# Designing a minibinder against an Actinomycetes aminotransferase

The target is an aminotransferase from Actinomycetes.

Target sequence: MRTEGPAEAHRDGHDLRHHGDAEVRDDGSALVDLAVNVRADTPPRWLRERVAASLDGLAAYPDGRAARAAVAARHGLPVERVLLTAGAAEAFVLLARALKVRRPVVVHPQFTEPEAALRDAGHSVDRVVLRAEDGFRLDPAAVPETADLVVVGNPTNPTSVLHPARTIRRLARPGRTLVVDEAFMDAVPGEREALAGHTDVPGLVVLRSLTKTWGLAGLRIGYVLAAPETVADLERAQPLWPVSTPALVAAEACMGAQALAEAAHAAHRVAADRAHLVAGLEEFADDGVRVVGPAQGPFVLVRLPRAAAVRGRLRALGFAVRRGDTFPGLDGEWLRLAVRDRTTVNRFLQALDQALALTR

Starting binder sequence: SDEELKKKRKKIRKIQRKAYKDLRKDDDVDIDTSNDFFKDAYKFLNAVFDSGTYTDEHEKKLKKIFKKYGLDYDDYA

Structure prediction before any mutation:
Amino acid sequence: MRTEGPAEAHRDGHDLRHHGDAEVRDDGSALVDLAVNVRADTPPRWLRERVAASLDGLAAYPDGRAARAAVAARHGLPVERVLLTAGAAEAFVLLARALKVRRPVVVHPQFTEPEAALRDAGHSVDRVVLRAEDGFRLDPAAVPETADLVVVGNPTNPTSVLHPARTIRRLARPGRTLVVDEAFMDAVPGEREALAGHTDVPGLVVLRSLTKTWGLAGLRIGYVLAAPETVADLERAQPLWPVSTPALVAAEACMGAQALAEAAHAAHRVAADRAHLVAGLEEFADDGVRVVGPAQGPFVLVRLPRAAAVRGRLRALGFAVRRGDTFPGLDGEWLRLAVRDRTTVNRFLQALDQALALTR
Amino acid sequence: SDEELKKKRKKIRKIQRKAYKDLRKDDDVDIDTSNDFFKDAYKFLNAVFDSGTYTDEHEKKLKKIFKKYGLDYDDYA
Repeated sequence: MRTEGPAEAHRDGHDLRHHGDAEVRDDGSALVDLAVNVRADTPPRWLRERVAASLDGLAAYPDGRAARAAVAARHGLPVERVLLTAGAAEAFVLLARALKVRRPVVVHPQFTEPEAALRDAGHSVDRVVLRAEDGFRLDPAAVPETADLVVVGNPTNPTSVLHPARTIRRLARPGRTLVVDEAFMDAVPGEREALAGHTDVPGLVVLRSLTKTWGLAGLRIGYVLAAPETVADLERAQPLWPVSTPALVAAEACMGAQALAEAAHAAHRVAADRAHLVAGLEEFADDGVRVVGPAQGPFVLVRLPRAAAVRGRLRALGFAVRRGDTFPGLDGEWLRLAVRDRTTVNRFLQALDQALALTR
Repeated sequence: SDEELKKKRKKIRKIQRKAYKDLRKDDDVDIDTSNDFFKDAYKFLNAVFDSGTYTDEHEKKLKKIFKKYGLDYDDYA
């Protein structure tokens, strides 16, 4: 018997199941999309062709071994430390259900699915809410010593804050699972501050995603890097053949040397385009627009007066942006903006100027 | 200097926004015309930013943009 719907039951000021796709889901295909964090012009043609060719093999059950080995090789890890998942959403469900968790802590604001999955599994979730006044920087001392699971995003969605790896490491404790959501780490040049591939942090679980950089949101593919015993526990809770053949082929293809070089180049392009967006947003300081910085992910969080009204006017002008008030720790004065190319950003900044003129 | 240019662009933006709001309130001006004014105004600000300076030619172009839409820039300056 289900006693409540997941998102509606958790409407204590925040809709945990509201995501960026809600901004474009209905009739939103005519909008310029700055709400969804998937990189524009993806998946690339070579990847689409690889995925399309995989359809010749659909009569056989999926075999994840080659993709798992490719991920392991990419991170310099033994295969026993790798688990492929049907996106980060499955990874959070597995973490919530397969591990013994008594006092989970989620560091907010961040992506809401970790808390939603923990609550759906019947856990009471404690929040550590980072403050705008502190630049949303992590303070490890704020996390209770008794927490046996801690979730932090790095770089954090929606704040775009990149926490130093040494700061995150201070959360590690004997008997604690430390979950680091690195879904956007491949958008950070050189993947500086990444903990993927580290084997010397007790209880570390790293989540990685292929959906954002490669435009694979529709395939549902990601992976977990953790100690072999943790991977085994998660795998036992996973349905058989959890990842489809097209998703496995995409995962393997994205681990090749040329694909990794393409992702690294894209990360540098995103950094340049982000700098252009930030510079343009700073022109609106007198309107009360404040950028959370320095932003390190493929999106920027902004604070501005009457953000809901401005968002409505931006939509009327053809632009979808992500409302911030569905993230715990953020109120109605926040918007998240995906980084786009310079031409798109210039059109957006024109629309923002126009929206601000009408809103006062 | 960069600071002087930034101040000039801010002043021009406020003038252009006021003119835009005046066009929106005018019953004889359709919304497409007011949107075209704002597009021209925004392109002007970008051109000033890209050039790194504000010249007499920029001033003439700004006045010409206002005149194109039936406005007198000097009423706003």

Every structure and every change in binding described here is computed, not measured.

## The margins of the interface

The first design changes isoleucine 15 to methionine, aspartate 22 to lysine and lysine 39 to tyrosine. Its predicted bond with the target is far weaker than the starting binder's. Ile15 and Asp22, in binder helix 1, make no lasting contact, and Lys39, in helix 2, only grazes the target's Gln350. These contacts do not explain why the variant cannot be placed reliably.

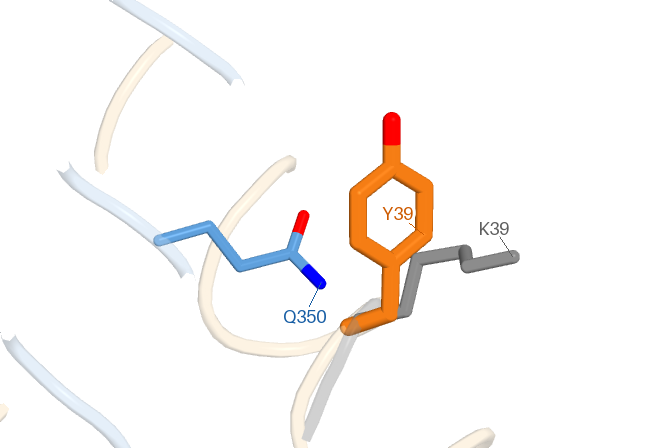
Lysine 39 to tyrosine near target Gln350, overlaid on the earlier pose, with the old side chain gray, the new one orange and the target blue. Only one of the repeated predictions is pictured each time, with dashes for its possible hydrogen bonds; the text follows the consensus of the predictions, so the two can differ.

Changing threonine 53 to lysine seems, in the prediction, to hurt binding. Thr53 sits in a binder loop without lasting target contact, so no lost interaction accounts for the variant's uncertain placement.

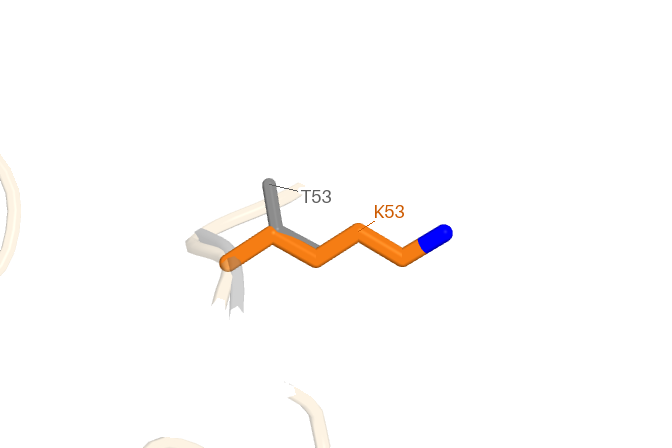
Threonine 53 to lysine, overlaid on the earlier pose, with no target residue close enough to draw.

## The side chains around target Asp353 and Gln354

Together, arginine 17 to lysine, arginine 24 to methionine and asparagine 35 to aspartate are a large predicted loss for binding. In the starting binder's helix 1, Arg17 forms salt bridges with target Asp287 and Asp353 and rests against Ala357, while Arg24 lies against Leu358. From helix 2, Asn35 hydrogen-bonds to target Gln354. No dependable complex emerges. Lysine keeps the charge but may be unable to span both carboxylates as arginine's broad guanidinium does, though no substitution is isolated here.

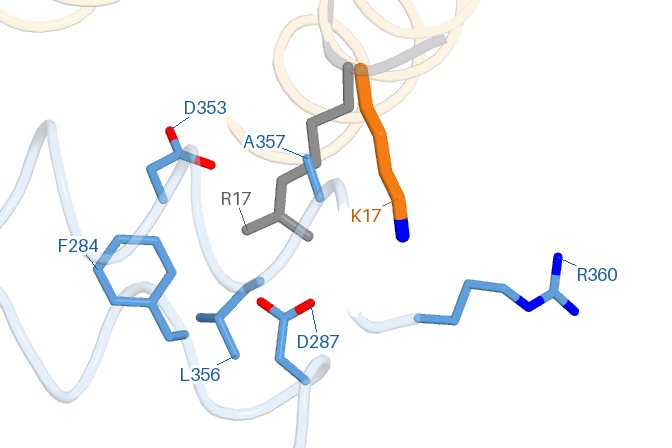
Arginine 17 to lysine, overlaid on the earlier pose, near target Asp287, Asp353 and Ala357.

Applied to the starting binder, arginine 9 to glutamate, arginine 17 to glutamate and leucine 45 to tyrosine strongly disfavor predicted binding. Arg9, in helix 1, pairs with target Glu283, while Leu45, in helix 2, has no stable contact. Both charge reversals would turn attraction into repulsion, a plausible reason why the variant finds no convincing position.

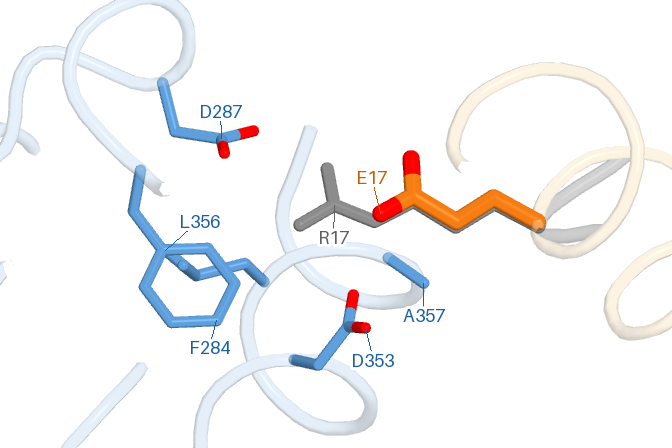
Arginine 17 to glutamate, overlaid on the earlier pose, near target Asp287 and Asp353.

Phenylalanine 38 to valine is, by prediction, a severe impairment. The ring of Phe38, in binder helix 2, lies against target Asp353 and Gln354. Valine is hydrophobic too, but probably too short to cover that surface, and this substitution alone leaves the complex uncertain.

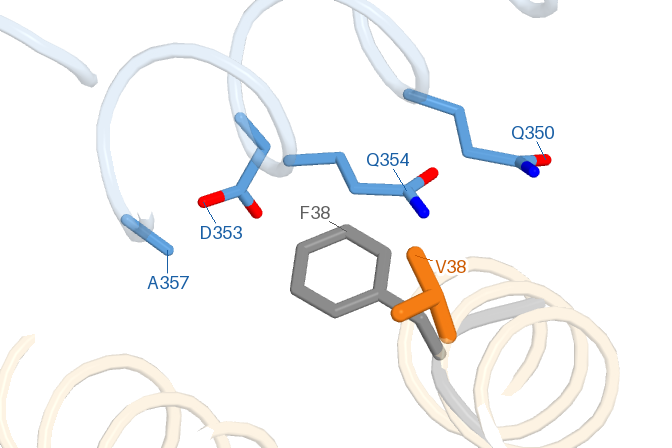
Phenylalanine 38 to valine, overlaid on the earlier pose, near target Gln350, Asp353 and Gln354.

With arginine 17 to glutamine, phenylalanine 38 to methionine and tyrosine 42 to glutamate, the modelled bond is far weaker than in the best design so far. Tyr42, a turn along helix 2 from Phe38, rests on target Gln350 and Asp353. The design removes a positive charge and both rings from around Asp353 and brings in a negative charge. Any of these could explain the lack of a reliable binding mode.

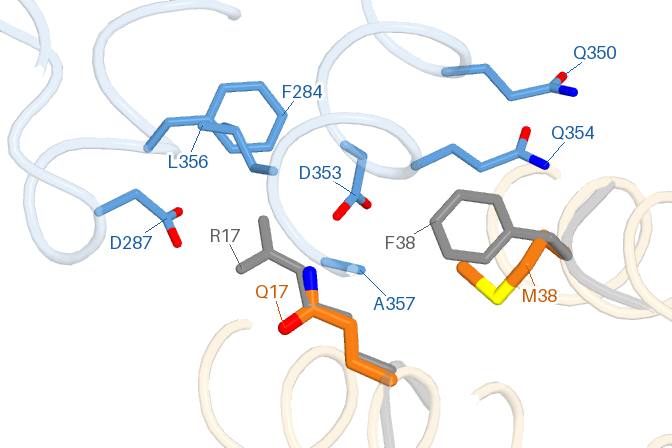
Arginine 17 to glutamine and phenylalanine 38 to methionine, overlaid on the earlier pose, near target Asp287, Asp353 and Gln354.

Combining leucine 5 to threonine, asparagine 35 to aspartate and lysine 39 to tyrosine seems binding-neutral in the model. Position 5, in binder helix 1, stays out of contact, Asp35 keeps the hydrogen bond to target Gln354, and Tyr39 still only brushes Gln350. Binder Arg24 comes near the like-charged target Arg313. The design is not kept, but it suggests that the earlier losses involving Asp35 or Tyr39 stem from their companion substitutions.

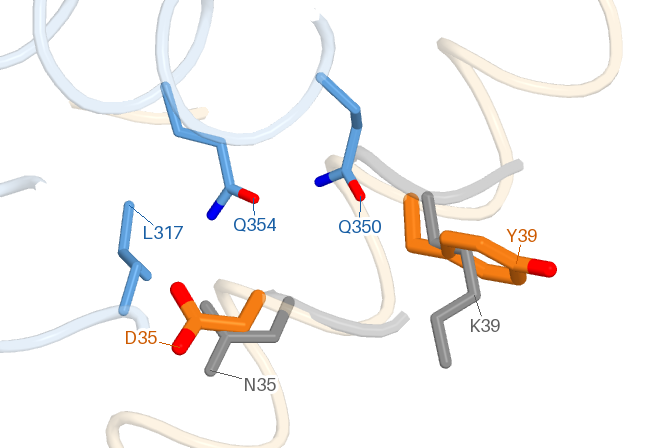
Asparagine 35 to aspartate and lysine 39 to tyrosine, near target Gln350 and Gln354.

Arginine 13 to glutamine, arginine 24 to asparagine and lysine 39 to histidine add up to a large computed loss. Arg13, in binder helix 1, forms salt bridges with target Glu283 and Asp353, lies against the latter and hydrogen-bonds to the Glu283 backbone. The variant cannot be positioned with confidence. Neutral glutamine, which forms no salt bridges, is a likely contributor, although shortening residue 24 beside target Leu358 may also matter.

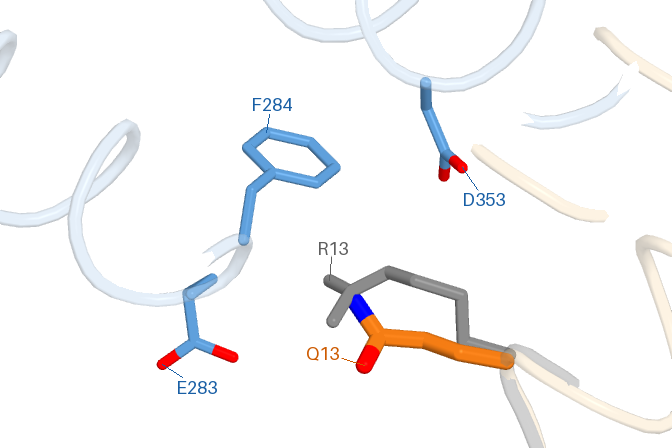
Arginine 13 to glutamine, overlaid on the earlier pose, near target Glu283, Phe284 and Asp353.

Applied together, arginine 9 to histidine, tyrosine 20 to leucine and phenylalanine 38 to serine heavily disfavor modelled binding. Tyr20, in binder helix 1, hydrogen-bonds to target Gln354 and covers Gln354, Ala357 and Leu358. Leucine offers less surface, and mostly neutral histidine is a poor partner for target Glu283. No firm placement results, and the earlier valine suggests that shrinking Phe38 could suffice.

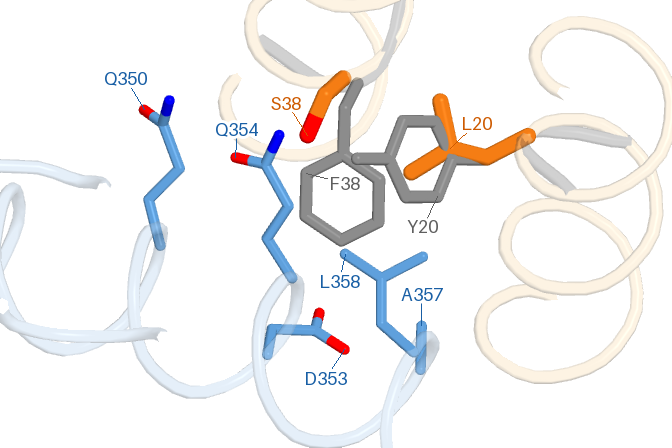
Phenylalanine 38 to serine and tyrosine 20 to leucine, overlaid on the earlier pose, near target Asp353, Gln354 and Leu358.

## Binder positions 10 and 42

Lysine 10 to tyrosine is a large predicted improvement and gives the new best design so far. In helix 1, Lys10 lies against target Asp286 and forms a salt bridge with it, whereas Tyr10 makes a hydrogen bond to it. Elsewhere, binder Tyr42 gains a hydrogen bond to target Asp353, and binder Arg13 loses its salt bridge to Glu283. The interface may be settling into a better fit, but these exchanges do not readily explain so large a gain.

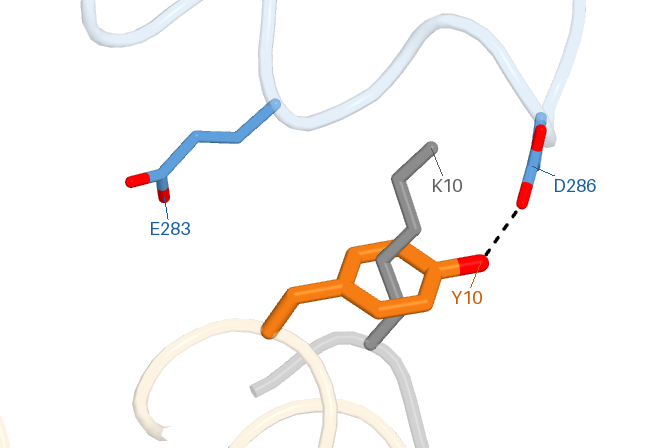
Lysine 10 to tyrosine, near target Glu283 and Asp286.

In the tyrosine 42 to glutamine variant, the predicted bond is far weaker than in the best design so far. Gln42 still touches target Gln350 and hydrogen-bonds to Asp353, but no longer lies snugly against that aspartate. Binder Phe38 also loses contact with Gln350, and Arg13's restored salt bridge to target Glu283 does not compensate. The ring's surface apparently supplies something that the hydrogen bond alone cannot.

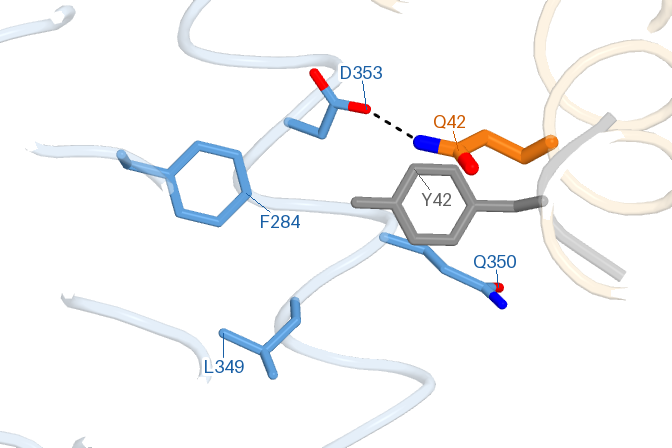
Tyrosine 42 to glutamine, near target Phe284, Gln350 and Asp353.

Arginine 17 to lysine, tyrosine 42 to phenylalanine and asparagine 46 to serine seem to hurt predicted binding badly. Phenylalanine lacks the hydroxyl that bonds to target Asp353, and lysine again replaces the arginine between Asp287 and Asp353. Asn46, in binder helix 2, only skims target Asn346. With no trustworthy complex, their effects cannot be separated.

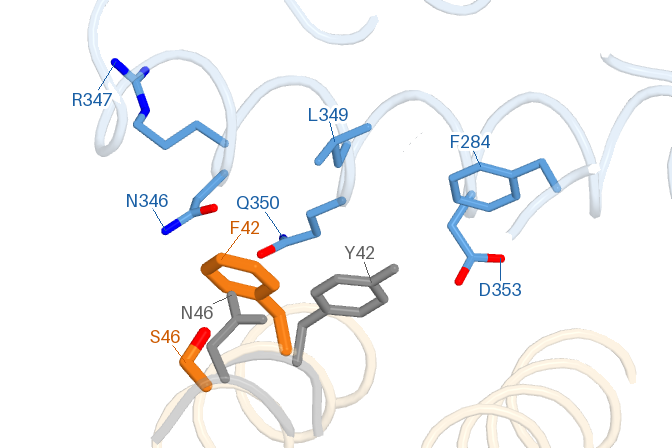
Tyrosine 42 to phenylalanine and asparagine 46 to serine, overlaid on the earlier pose, near target Asn346, Gln350 and Asp353.

Tyrosine 10 to isoleucine, lysine 21 to glutamine and tyrosine 42 to tryptophan are a predicted gain, and all are carried forward. Trp42 retains the contacts with target Gln350 and Asp353, hydrogen bond included, and extends to Phe284 and Leu349. In helix 1, Gln21 stays against target Ala357, bonds to its backbone and removes a positive charge near Arg360. Ile10 trades the hydrogen bond to target Asp286 for contact with Glu283. Binder Lys14 now touches Asp286, and Arg13 gains a salt bridge to Asp287. The larger ring and the relieved repulsion may both help, but neither is tested alone.

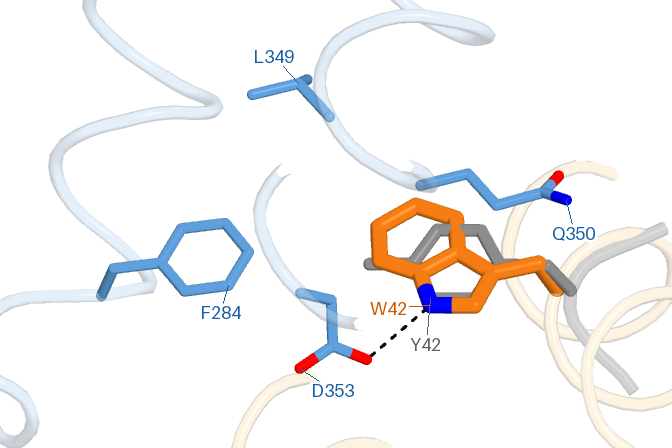
Tyrosine 42 to tryptophan, near target Phe284, Leu349, Gln350 and Asp353.

## The face of helix 1 and its neighbors

Applied to the best design so far, isoleucine 10 to valine, arginine 13 to lysine and glutamine 21 to phenylalanine strongly disfavor computed binding. Val10 still touches target Glu283, but Phe21 loses hold of Ala357. Lys13 stays against target Phe284 and pairs with Glu283, giving up arginine's backbone hydrogen bond and its salt bridges to Asp287 and Asp353. Positive charge alone seems insufficient here, though position 21 may share the responsibility.

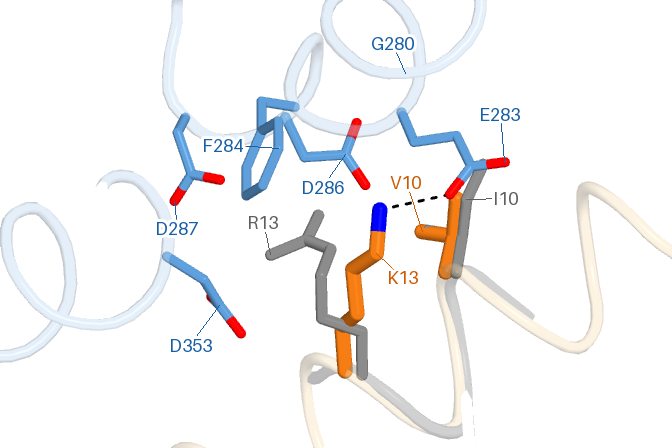
Arginine 13 to lysine and isoleucine 10 to valine, near target Glu283, Phe284, Asp287 and Asp353.

Isoleucine 10 to lysine, arginine 24 to phenylalanine and asparagine 46 to alanine amount to a major predicted impairment. Lys10 leaves target Glu283 and recovers its salt bridge with Asp286. Phe24 sits more closely on target Leu358 than arginine does, while Ala46 loses the contact that Asn46 now makes with target Asn346. The result fits the earlier preference against lysine at position 10, without isolating it.

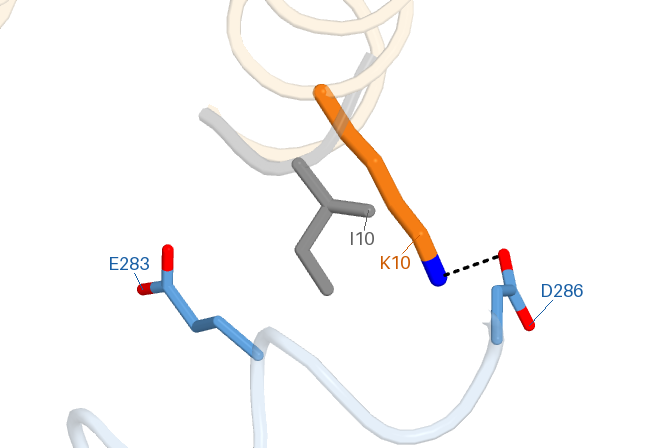
Isoleucine 10 to lysine, near target Glu283 and Asp286.

With arginine 13 to glutamine, tyrosine 20 to methionine and lysine 39 to aspartate, the expected bond is much weaker than in the best design so far. The complex again becomes uncertain. Gln13 cannot form the salt bridges to target Asp287 and Asp353, Met20 lacks the ring that covers Gln354 and Leu358, and Asp39 adds negative charge facing an acidic surface. Each could contribute.

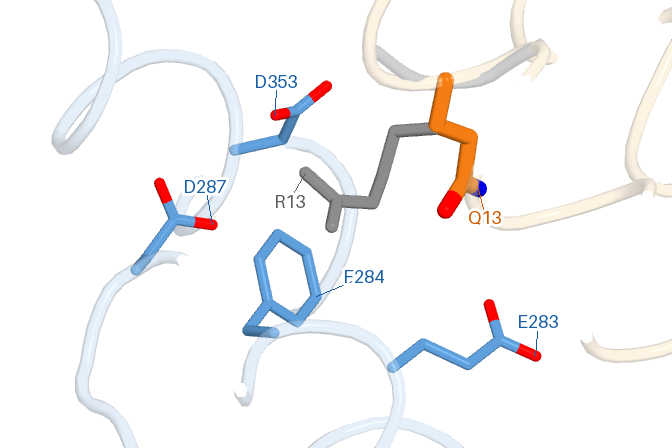
Arginine 13 to glutamine, overlaid on the earlier pose, near target Glu283, Asp287 and Asp353.

Tyrosine 20 to phenylalanine, glutamine 21 to leucine and phenylalanine 49 to arginine seem to help predicted binding, and all are kept. Phe20 remains against target Gln354 and Leu358 but loses the hydrogen bond and the Ala357 contact. Leu21 stays on Ala357 without bonding to its backbone. In helix 2, Arg49 keeps Phe49's contact with target His276 but not with Arg342. The lost hydrogen bonds appear dispensable, perhaps because nonpolar side chains suit Ala357 and Leu358, but the contacts do not settle the source of the gain.

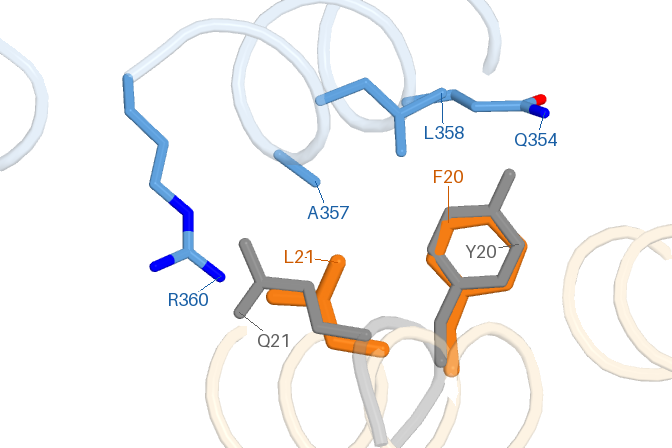
Tyrosine 20 to phenylalanine and glutamine 21 to leucine, near target Gln354, Ala357 and Leu358.

## What this target wants from a binder

This last design is the best overall, with a confidently modelled interface and far better predicted binding than the start. It carries the new residues Ile10, Phe20, Leu21, Trp42 and Arg49.

Final binder sequence: SDEELKKKRIKIRKIQRKAFLDLRKDDDVDIDTSNDFFKDAWKFLNAVRDSGTYTDEHEKKLKKIFKKYGLDYDDYA

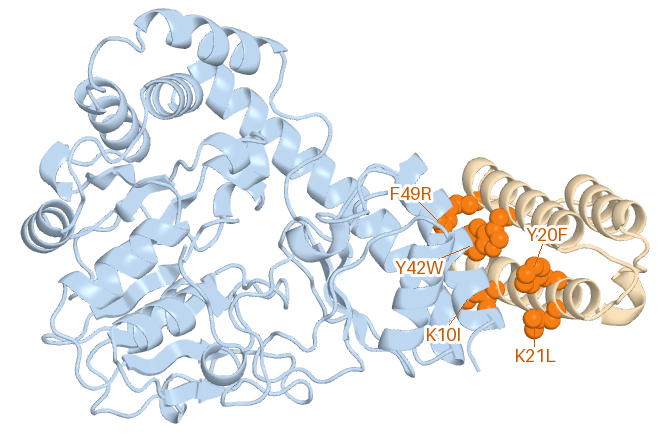
The final complex, with the target pale blue, the binder pale orange and side chains that differ from the start as orange spheres.

The predictions favor arginines at binder positions 13 and 17, both reaching target Asp287 and Asp353. Every design replacing either fares far worse, even with lysine, although always alongside other substitutions. Binder Arg9 and Lys14 complement the neighboring target Glu283 and Asp286.

They also favor large rings on helix 2: phenylalanine at 38, over target Gln350, Asp353 and Gln354, and tryptophan at 42, which reaches Phe284 and Leu349 while hydrogen-bonding to Asp353. On helix 1, the preferred designs have an aromatic residue at 20, leucine or glutamine at 21, and tyrosine or isoleucine rather than lysine at 10.

The predictions argue against shrinking the rings at 38 and 42, placing acidic side chains opposite the target's carboxylates, and assuming that every salt bridge is worth keeping or that positions away from the target are free to change.